# Reading a Nanobody Interface on an NTF2-Family Protein

## A loop proline and its neighbors

The most distinctive residue of this site is a proline in a loop of the target, a nuclear transport factor 2 family protein from *Alteromonas*. Four side chains of the starting nanobody converged on it, two of them phenylalanines and one a tryptophan. The target sequence shown may be one domain of the full protein.

Target sequence: MHPVDEFCKYFEQFHKSPSENLRKFYTKDVEFIDPMNHLRGLAEINAYFTKFNEKVAACTFDIFSVDKCLNKEHDSYYISWTINLSLRSDPTKLIQSDGVTHLKVNKTGIFYHRDYFDVGQLVYENIPLLKWIIKAIKTRLRDT

Starting nanobody: EVQLVESGGGLVQAGGSLRLSCVASGITLKNVFMAWYRQPPGNERDWVATIFPGGTFYADSVKGRFTVSRDNAKNTLYLQMNSLEPEDTATYYCWDLIRKIWGQGTLVTVSS

In silico complex, binder last:
Amino acid sequence: MHPVDEFCKYFEQFHKSPSENLRKFYTKDVEFIDPMNHLRGLAEINAYFTKFNEKVAACTFDIFSVDKCLNKEHDSYYISWTINLSLRSDPTKLIQSDGVTHLKVNKTGIFYHRDYFDVGQLVYENIPLLKWIIKAIKTRLRDT
Amino acid sequence: EVQLVESGGGLVQAGGSLRLSCVASGITLKNVFMAWYRQPPGNERDWVATIFPGGTFYADSVKGRFTVSRDNAKNTLYLQMNSLEPEDTATYYCWDLIRKIWGQGTLVTVSS
Repeated sequence: MHPVDEFCKYFEQFHKSPSENLRKFYTKDVEFIDPMNHLRGLAEINAYFTKFNEKVAACTFDIFSVDKCLNKEHDSYYISWTINLSLRSDPTKLIQSDGVTHLKVNKTGIFYHRDYFDVGQLVYENIPLLKWIIKAIKTRLRDT
Repeated sequence: EVQLVESGGGLVQAGGSLRLSCVASGITLKNVFMAWYRQPPGNERDWVATIFPGGTFYADSVKGRFTVSRDNAKNTLYLQMNSLEPEDTATYYCWDLIRKIWGQGTLVTVSS
């Protein structure tokens, strides 16, 4: 199965996806970037996903487009999605936000992953997440 | 058109059991983000239970007595209510958290 197909399968049921399945689509040294994080390699991604899933009752992504870009250096993909997120702290609320993921793929897998989503939409609509988001922002500013 | 239709309500004596159904039409229940609420007479709607793809969650007042389940083949959400008490008397509604739609409700009356 193509790495991008494995990626999409993994994230459609993100809260249920086992960490060992990351190897099916990521390279060992994959770079992972989102508005709150800049991570390198499977170990850092695993740790981040594990901490995230401890707080989560459900997290799924509705993927509505996968666009391949013609690029002489690497296969490049843009994946458009909506996250469906609920936290264990408030099982009566569903958080939804739109985003785009940019992937770069080589012969061994996905070596670059960057998420673009509206952090303000998550914070503005969901004050209980504010502490978590502030911590992620501070970590990102410190590590860059 | 998306609709939710509850059924299975009725009169039951304290200590009894009922199973409520919520049938979804116009959609397929794949990644279920749904909840049960209830409205006691003269009161606001209270949260009862939520089912997400990752699990089920219950209000403290019903924990251990009520169970949410689903049947994807029938496109139906269930609420199994055991050890019913007069305080459980209410109109029960299912709620779709994604589409933000309510069902019509089904009345449960628990007599002492």

Both the structures and the direction of each binding change described here were computed, and none was confirmed by measurement.

The proline is the target's Pro91. In the starting model it was met by the binder's framework residue Trp47 and by Thr50, Phe52 and Phe57 of CDR2. Thr50 also used its side chain to hydrogen-bond the backbone of Pro91. Nearby, the target's Leu94 lay against Phe33 of CDR1 and Leu97 and Ile98 of CDR3. On the target's helix side, Asn31 of CDR1 hydrogen-bonded Gln13, while the backbones of Pro53 and Gly54 in CDR2 hydrogen-bonded Lys16 and His15.

## CDR3 and the center of CDR2

The first variant carried Leu97→Thr + Lys100→Tyr, both in CDR3. It was strongly disfavored by the calculation. In the parent sequence Leu97 rested against the target's Lys93 and Leu94, whereas Lys100 had no steady partner. The model gave neither new side chain a dependable position. Threonine is smaller and more polar than leucine, which may have weakened the contact with Leu94, but the tyrosine cannot be excluded as a cause.

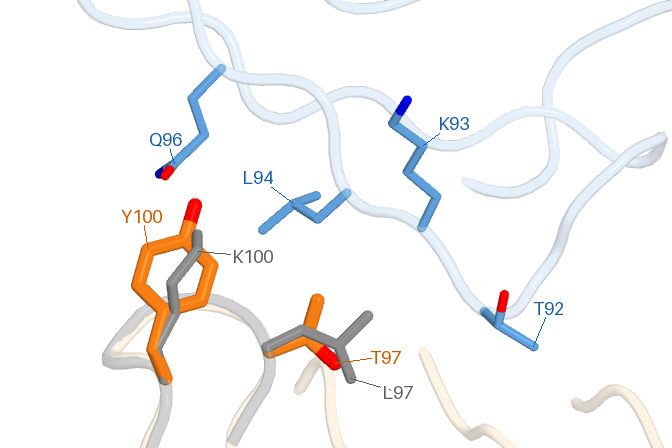
Close-up of Leu97→Thr + Lys100→Tyr laid onto the earlier design's pose, with the old side chains gray, the new ones orange and the target's Thr92, Lys93, Leu94 and Gln96 blue. These views use one predicted model apiece and draw its polar contacts as dashes; some don't hold up in repeat predictions, and the text doesn't count them.

The next variant, built on the unchanged parent, combined Phe52→Tyr + Leu97→Lys. Computed binding went down sharply. Phe52, in CDR2, had touched the target's Ala57, Ala58, Ser86 and Pro91, and Leu97 had touched Lys93 and Leu94. No reliable new contacts could be read. A lysine at position 97 would probably be a poor match for the target's Lys93, since both are positively charged.

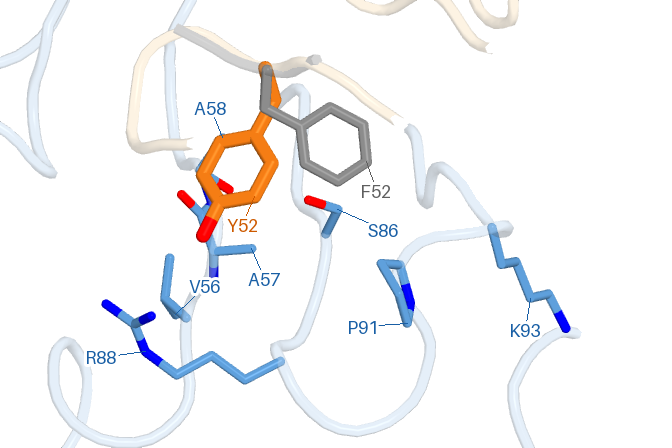
Close-up of Phe52→Tyr laid onto the earlier design's pose, with the target's Val56, Ala57, Ala58, Ser86, Arg88, Pro91 and Lys93.

Phe52→Trp + Leu97→Ile changed the same two positions while keeping both side chains largely nonpolar. This variant too was expected to be a much weaker binder. Again the new side chains could not be placed with any certainty. Tryptophan is larger than phenylalanine and may have been too bulky beside the two target alanines; the contacts offer no explanation for the isoleucine.

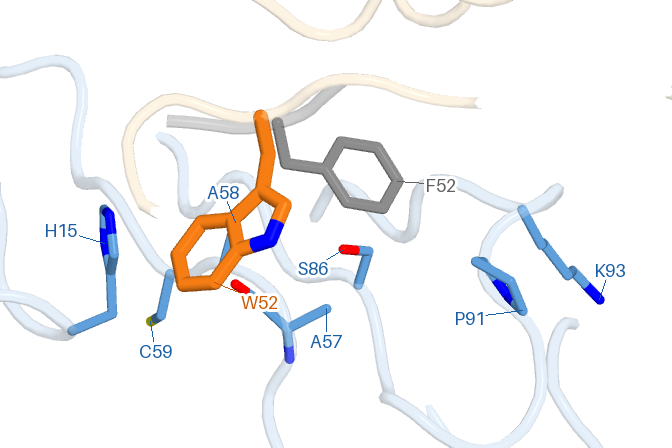
Close-up of Phe52→Trp laid onto the earlier design's pose, with the target's His15, Ala57, Ala58, Cys59, Ser86, Pro91 and Lys93.

## CDR1 and the turn of CDR2

Phe33→His + Pro53→Asp paired a CDR1 mutation with one in CDR2, and was predicted to be damaging, though less severely than the variants before it. Phe33 had spanned the target's Ala58, Thr60, Asn84 and Leu94; His33 kept only Leu94. Pro53 gave up its backbone hydrogen bond to Lys16, and Asp53 lay against that lysine instead. Elsewhere, Phe52 lost Pro91 and Leu97 lost Lys93. The more polar histidine was probably a weaker partner for this partly nonpolar surface, and bringing an acid to Lys16 did not make up the difference.

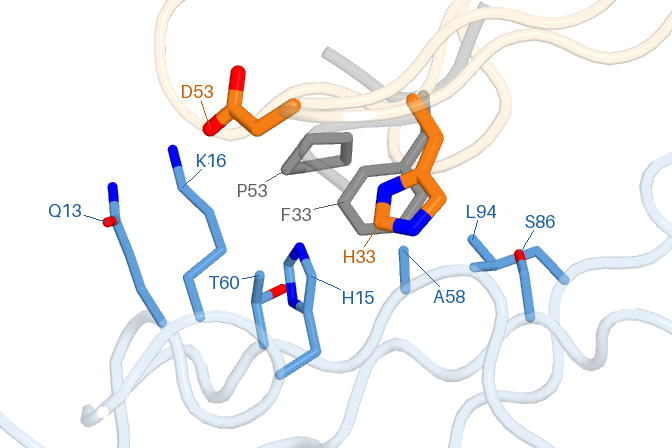
Close-up of Phe33→His + Pro53→Asp, with the target's Gln13, His15, Lys16, Ala58, Thr60, Ser86 and Leu94.

With the parent still unchanged, Pro53→Leu + Gly54→Pro altered two neighbors in CDR2. The calculation disfavored the pair strongly. In the parent, these residues supplied the backbone hydrogen bonds to Lys16 and His15, and neither replacement settled into a trustworthy position. Proline has no backbone N–H and is rigid, so Gly54→Pro may have disturbed the turn, although the two mutations were not separated.

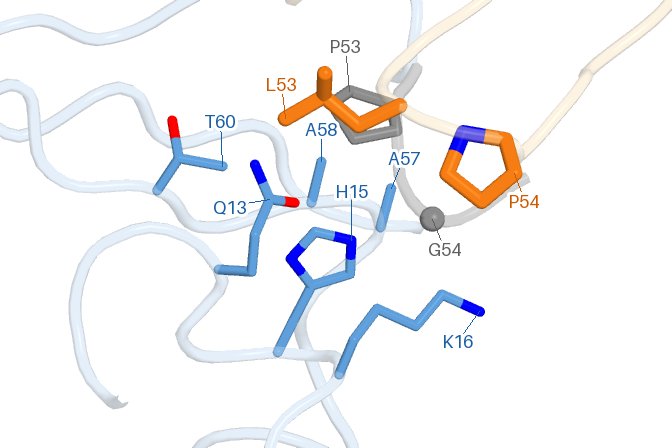
Close-up of Pro53→Leu + Gly54→Pro, with the target's Gln13, His15, Lys16, Ala57, Ala58 and Thr60.

## The surface around Leu94

Phe33→Tyr + Leu97→Phe put a new aromatic side chain in both CDR1 and CDR3. The variant was favored by the calculation and became the parent sequence. Tyr33 kept its contacts with the target's Thr60, Asn84 and Leu94, lost Ala58, and added a hydrogen bond to Thr60. Phe97 held Lys93 and Leu94 and extended to Thr92, while Phe52 lost Ala57. The tyrosine's hydroxyl and the larger ring at position 97 both plausibly helped, but their shares are unknown.

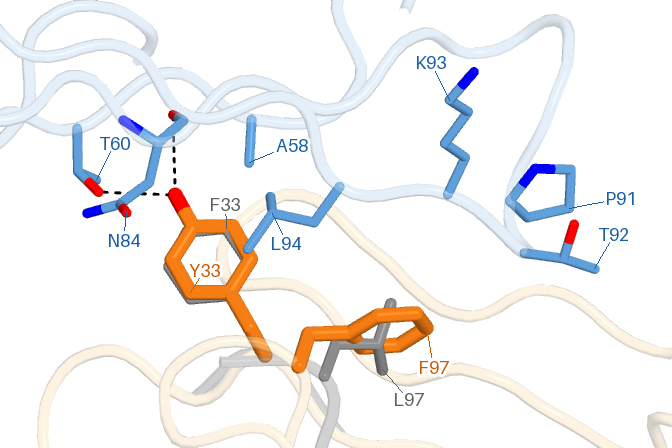
Close-up of Phe33→Tyr + Leu97→Phe, with the target's Ala58, Thr60, Asn84, Pro91, Thr92, Lys93 and Leu94.

On this new parent, Phe52→Val + Ile98→Gly shrank one side chain in CDR2 and removed another in CDR3. Computed binding went up, and both mutations were carried forward. Phe52 had touched the target's Ala58, Ser86 and Pro91; Val52 met Ala57 and Ala58. Ile98 had rested on Leu94, while Gly98 made only marginal contact with Leu94 and Gln96. Tyr33 also gained Ser86. A compact side chain may suit the small alanines better than a large ring. The contacts do not show what the glycine contributed.

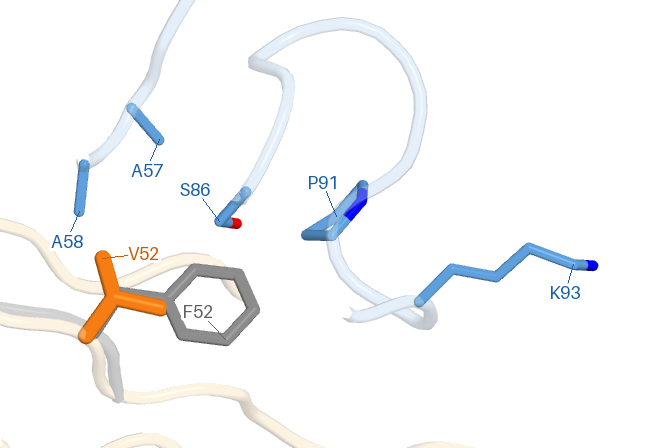
Close-up of Phe52→Val, with the target's Ala57, Ala58, Ser86, Pro91 and Lys93.

Thr50→Ile + Phe97→Trp then changed CDR2 and CDR3 together. It was expected to be a far weaker binder. Thr50 had contacted the target's Pro91 and hydrogen-bonded its backbone; Phe97 had covered Thr92, Lys93 and Leu94. Neither new residue had a clear position in the model. Isoleucine cannot form the side-chain hydrogen bond that threonine made, which may account for part of the drop.

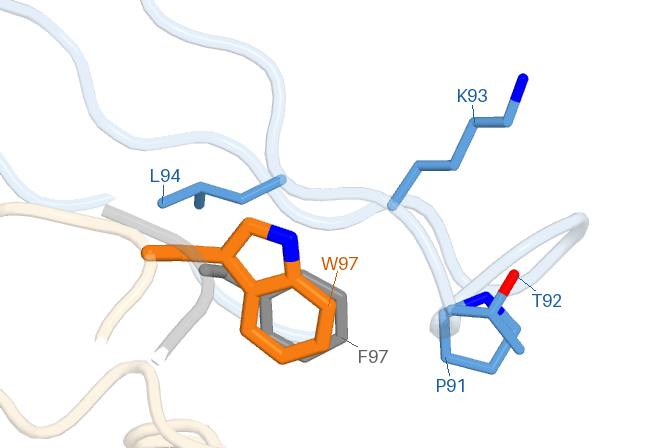
Close-up of Phe97→Trp, with the target's Pro91, Thr92, Lys93 and Leu94.

## CDR2 from His15 to Arg88

Tyr33→Phe + Pro53→Ala removed a hydroxyl in CDR1 and trimmed a ring in CDR2. The calculation disfavored it by a wide margin. Phe33 kept the contacts with the target's Ala58, Asn84, Ser86 and Leu94 but lost hydrogen bonds to the Thr60 side chain and to the backbones of Thr60 and Asn84. Pro53 had by now shifted its backbone hydrogen bond to His15 and also touched Ala58 and Thr60; Ala53 touched only His15. Asn31 lost Thr60, and Phe57 gained Arg88. Lost hydrogen bonding and lost contact at position 53 may both have mattered.

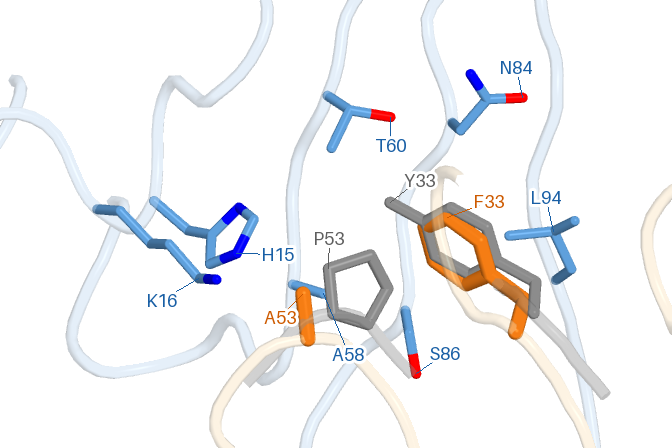
Close-up of Tyr33→Phe + Pro53→Ala, with the target's His15, Lys16, Ala58, Thr60, Asn84, Ser86 and Leu94.

Val52→Pro + Pro53→Glu came next, on the same parent. Predicted binding fell heavily. Val52 had met the target's Ala57 and Ala58, and Pro53 had been held by His15, Ala58 and Thr60. The replacements had no well-defined place. Rigid proline at position 52 may have reshaped the loop, but the contacts cannot say which mutation did the harm.

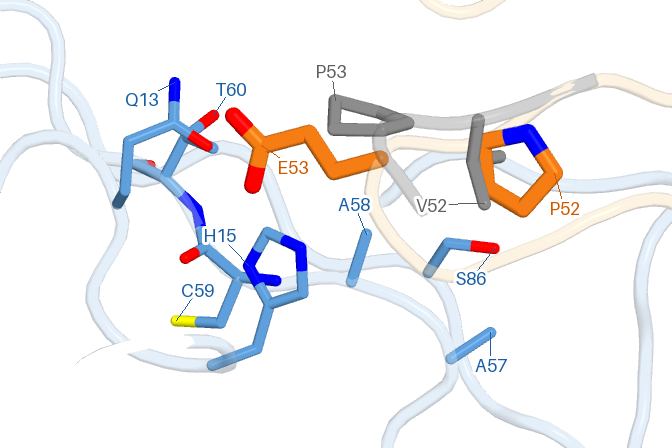
Close-up of Val52→Pro + Pro53→Glu laid onto the earlier design's pose, with the target's Gln13, His15, Ala57, Ala58, Cys59, Thr60 and Ser86.

Leu29→Phe + Gly55→Asp changed one residue in CDR1 and one in CDR2, neither of which had a steady partner on the target. The variant was predicted to be advantageous, and it replaced the parent sequence. Asp55 formed a salt bridge with the target's Arg88, a natural pairing of opposite charges and the likeliest source of the gain. Phe29 still touched nothing steadily, so its part is unclear. Tyr33 gave up its hydrogen bond to the Asn84 backbone.

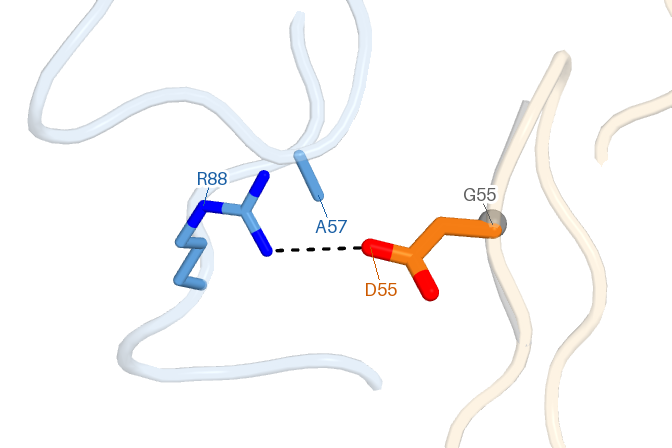
Close-up of Gly55→Asp, with the target's Ala57 and Arg88.

## Asn31, Tyr33 and the turn of CDR2

Asn31→Ser + Thr50→Ile was tried on the updated parent and was strongly disfavored by the calculation. Ser31 kept Thr60 but lost the hydrogen bond to the target's Gln13. Ile50 touched Pro91 and Thr92 yet lost the hydrogen bond to the Pro91 backbone. Trp47 also lost Pro91 and Phe97 lost Lys93, while Tyr33 regained the Asn84 backbone. Two lost polar links probably outweighed the new nonpolar contact.

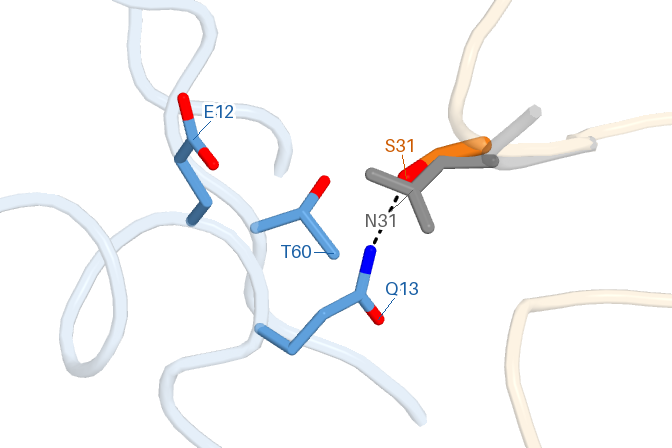
Close-up of Asn31→Ser, with the target's Glu12, Gln13 and Thr60.

Pro53→Asn + Phe57→Met altered two CDR2 residues. It was predicted to be severely damaging. Pro53 had its backbone hydrogen bond to His15 and its contacts with Ala58 and Thr60; Phe57 lay against the target's Ala57 and Pro91. The model did not fix either new side chain. Methionine lacks the aromatic ring that had faced Pro91, which may have contributed.

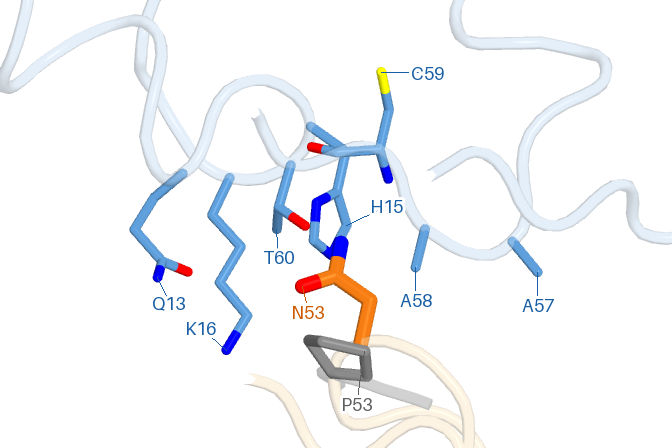
Close-up of Pro53→Asn laid onto the earlier design's pose, with the target's Gln13, His15, Lys16, Ala57, Ala58, Cys59 and Thr60.

In Tyr33→Trp + Gly54→Gln, both side chains grew. Computed binding went down by a large amount. Trp33 preserved the contacts with the target's Ala58, Asn84, Ser86 and Leu94 and added Leu85, but lost the hydrogen bond to Thr60. Gln54 moved from a faint brush with Lys16 to His15, and Pro53 lost its backbone hydrogen bond to that same histidine. The larger residue at position 54 may have displaced its neighbor; more contact did not mean better predicted binding.

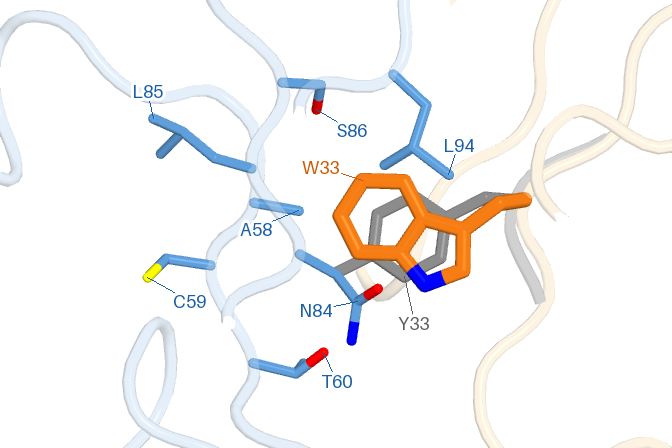
Close-up of Tyr33→Trp, with the target's Ala58, Cys59, Thr60, Asn84, Leu85, Ser86 and Leu94.

Asn31→Gln + Tyr33→Gly changed two CDR1 positions, and the variant was expected to bind far more weakly. Asn31 had paired with the target's Gln13 and touched Thr60, and Tyr33 had covered Ala58, Asn84, Ser86 and Leu94 while hydrogen-bonding Thr60. No dependable new contacts emerged. Glycine has no side chain with which to replace the tyrosine's, a probable cause, though the effect of the longer glutamine remains unknown.

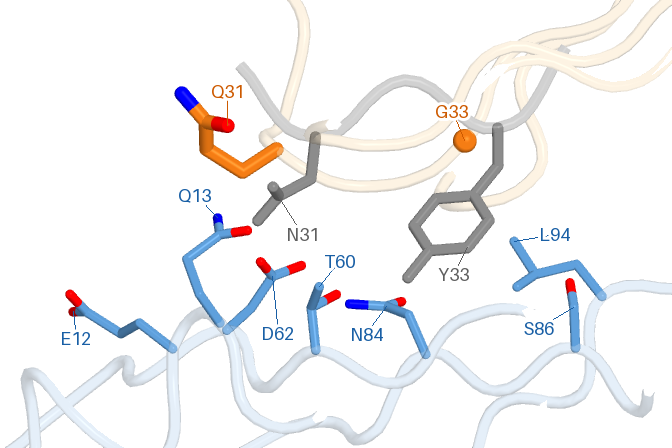
Close-up of Asn31→Gln + Tyr33→Gly, with the target's Glu12, Gln13, Thr60, Asp62, Asn84, Ser86 and Leu94.

Pro53→Ile + Phe57→Leu returned to CDR2 with two nonpolar replacements. The calculation again came down heavily against the change. The contacts at stake were those to the target's His15, Ala58 and Thr60 from Pro53, and to Ala57 and Pro91 from Phe57. Neither newcomer was placed convincingly. Being nonpolar was evidently not sufficient; the loss of the aromatic ring at position 57 may again have counted.

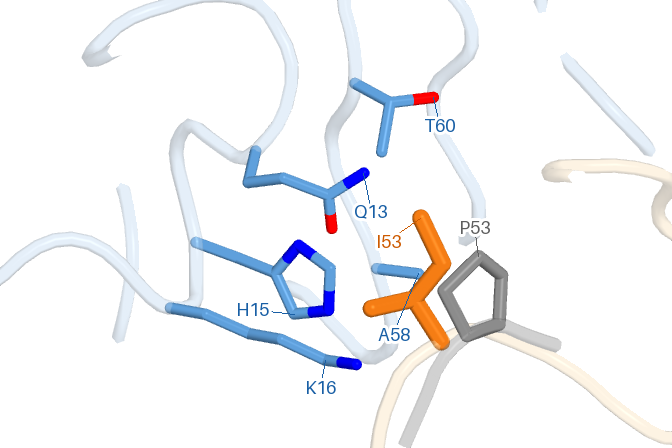
Close-up of Pro53→Ile laid onto the earlier design's pose, with the target's Gln13, His15, Lys16, Ala58 and Thr60.

## Gln96 and Arg88 at the edges

Tyr33→Phe + Gly98→Ile joined a CDR1 mutation to one in CDR3. It was predicted to be tolerated, with computed binding essentially unchanged, and the parent was kept. Phe33 retained every contact of the tyrosine with the target and touched Thr60, but lost the hydrogen bond to it. Ile98 met Asn84, and the binder's Lys100 gained a hydrogen bond to Gln96. These gains may have offset the loss.

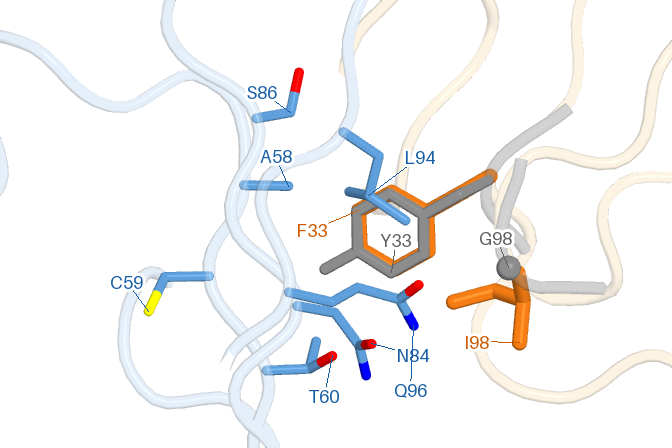
Close-up of Tyr33→Phe + Gly98→Ile, with the target's Ala58, Cys59, Thr60, Asn84, Ser86, Leu94 and Gln96.

Thr50→Gly + Asp55→Arg replaced two CDR2 residues that both had polar links to the target. Computed binding dropped steeply, and the parent stood. Thr50 had bonded to the Pro91 backbone, and Asp55 had formed the salt bridge with Arg88. The new residues were not resolved in the model. Glycine has no side chain to make the first link, and arginine would be expected to repel Arg88 rather than attract it.

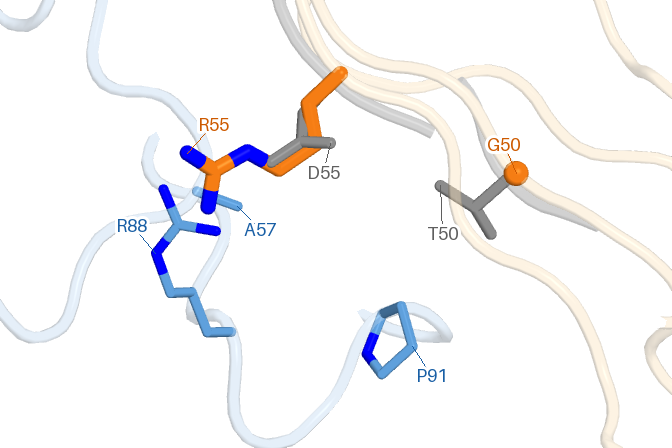
Close-up of Thr50→Gly + Asp55→Arg laid onto the earlier design's pose, with the target's Ala57, Arg88 and Pro91.

The best design overall was therefore the parent that carried Leu29→Phe, Phe33→Tyr, Phe52→Val, Gly55→Asp, Leu97→Phe and Ile98→Gly. It was predicted to be a far stronger binder than the starting nanobody.

Final nanobody: EVQLVESGGGLVQAGGSLRLSCVASGITFKNVYMAWYRQPPGNERDWVATIVPGDTFYADSVKGRFTVSRDNAKNTLYLQMNSLEPEDTATYYCWDFGRKIWGQGTLVTVSS

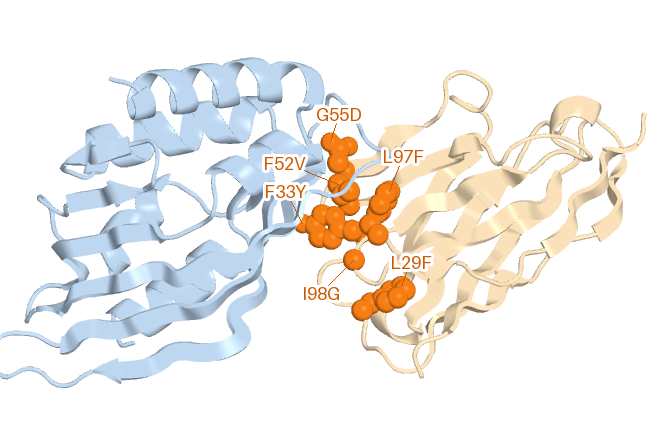
The whole final complex, with the target pale blue, the binder pale orange and the side chains that differ from the start shown as orange spheres.

## What this target wants from a binder

The predictions favored a large aromatic residue at position 33, facing the target's Ala58, Asn84, Ser86 and Leu94. Tyrosine added a hydrogen bond to Thr60, but phenylalanine was tolerated in one pairing, so the hydroxyl looked useful rather than essential. Histidine, glycine and tryptophan all appeared in disfavored variants. At position 97, phenylalanine against Thr92, Lys93 and Leu94 was the favored choice; threonine, lysine, isoleucine and tryptophan each belonged to a variant that fared badly.

In CDR2, the predictions favored a compact nonpolar residue, valine, at position 52 beside Ala57 and Ala58, and an acid at position 55 to meet Arg88. They also favored keeping Thr50, whose side chain bonded to the Pro91 backbone, and aromatic Phe57 against Pro91. Pro53 and Gly54 were best left alone: every variant that changed either one was disfavored, whatever the replacement. Keeping Asn31, with its hydrogen bond to Gln13, was also the safer course.

The things to avoid were bulkier aromatics or proline at position 52, positive charge near Arg88 or Lys93, and the loss of polar links to Gln13 and Pro91. These lessons carry some doubt, because every variant changed two positions at once. The roles of Phe29 and Gly98 in particular remained unexplained by the contacts.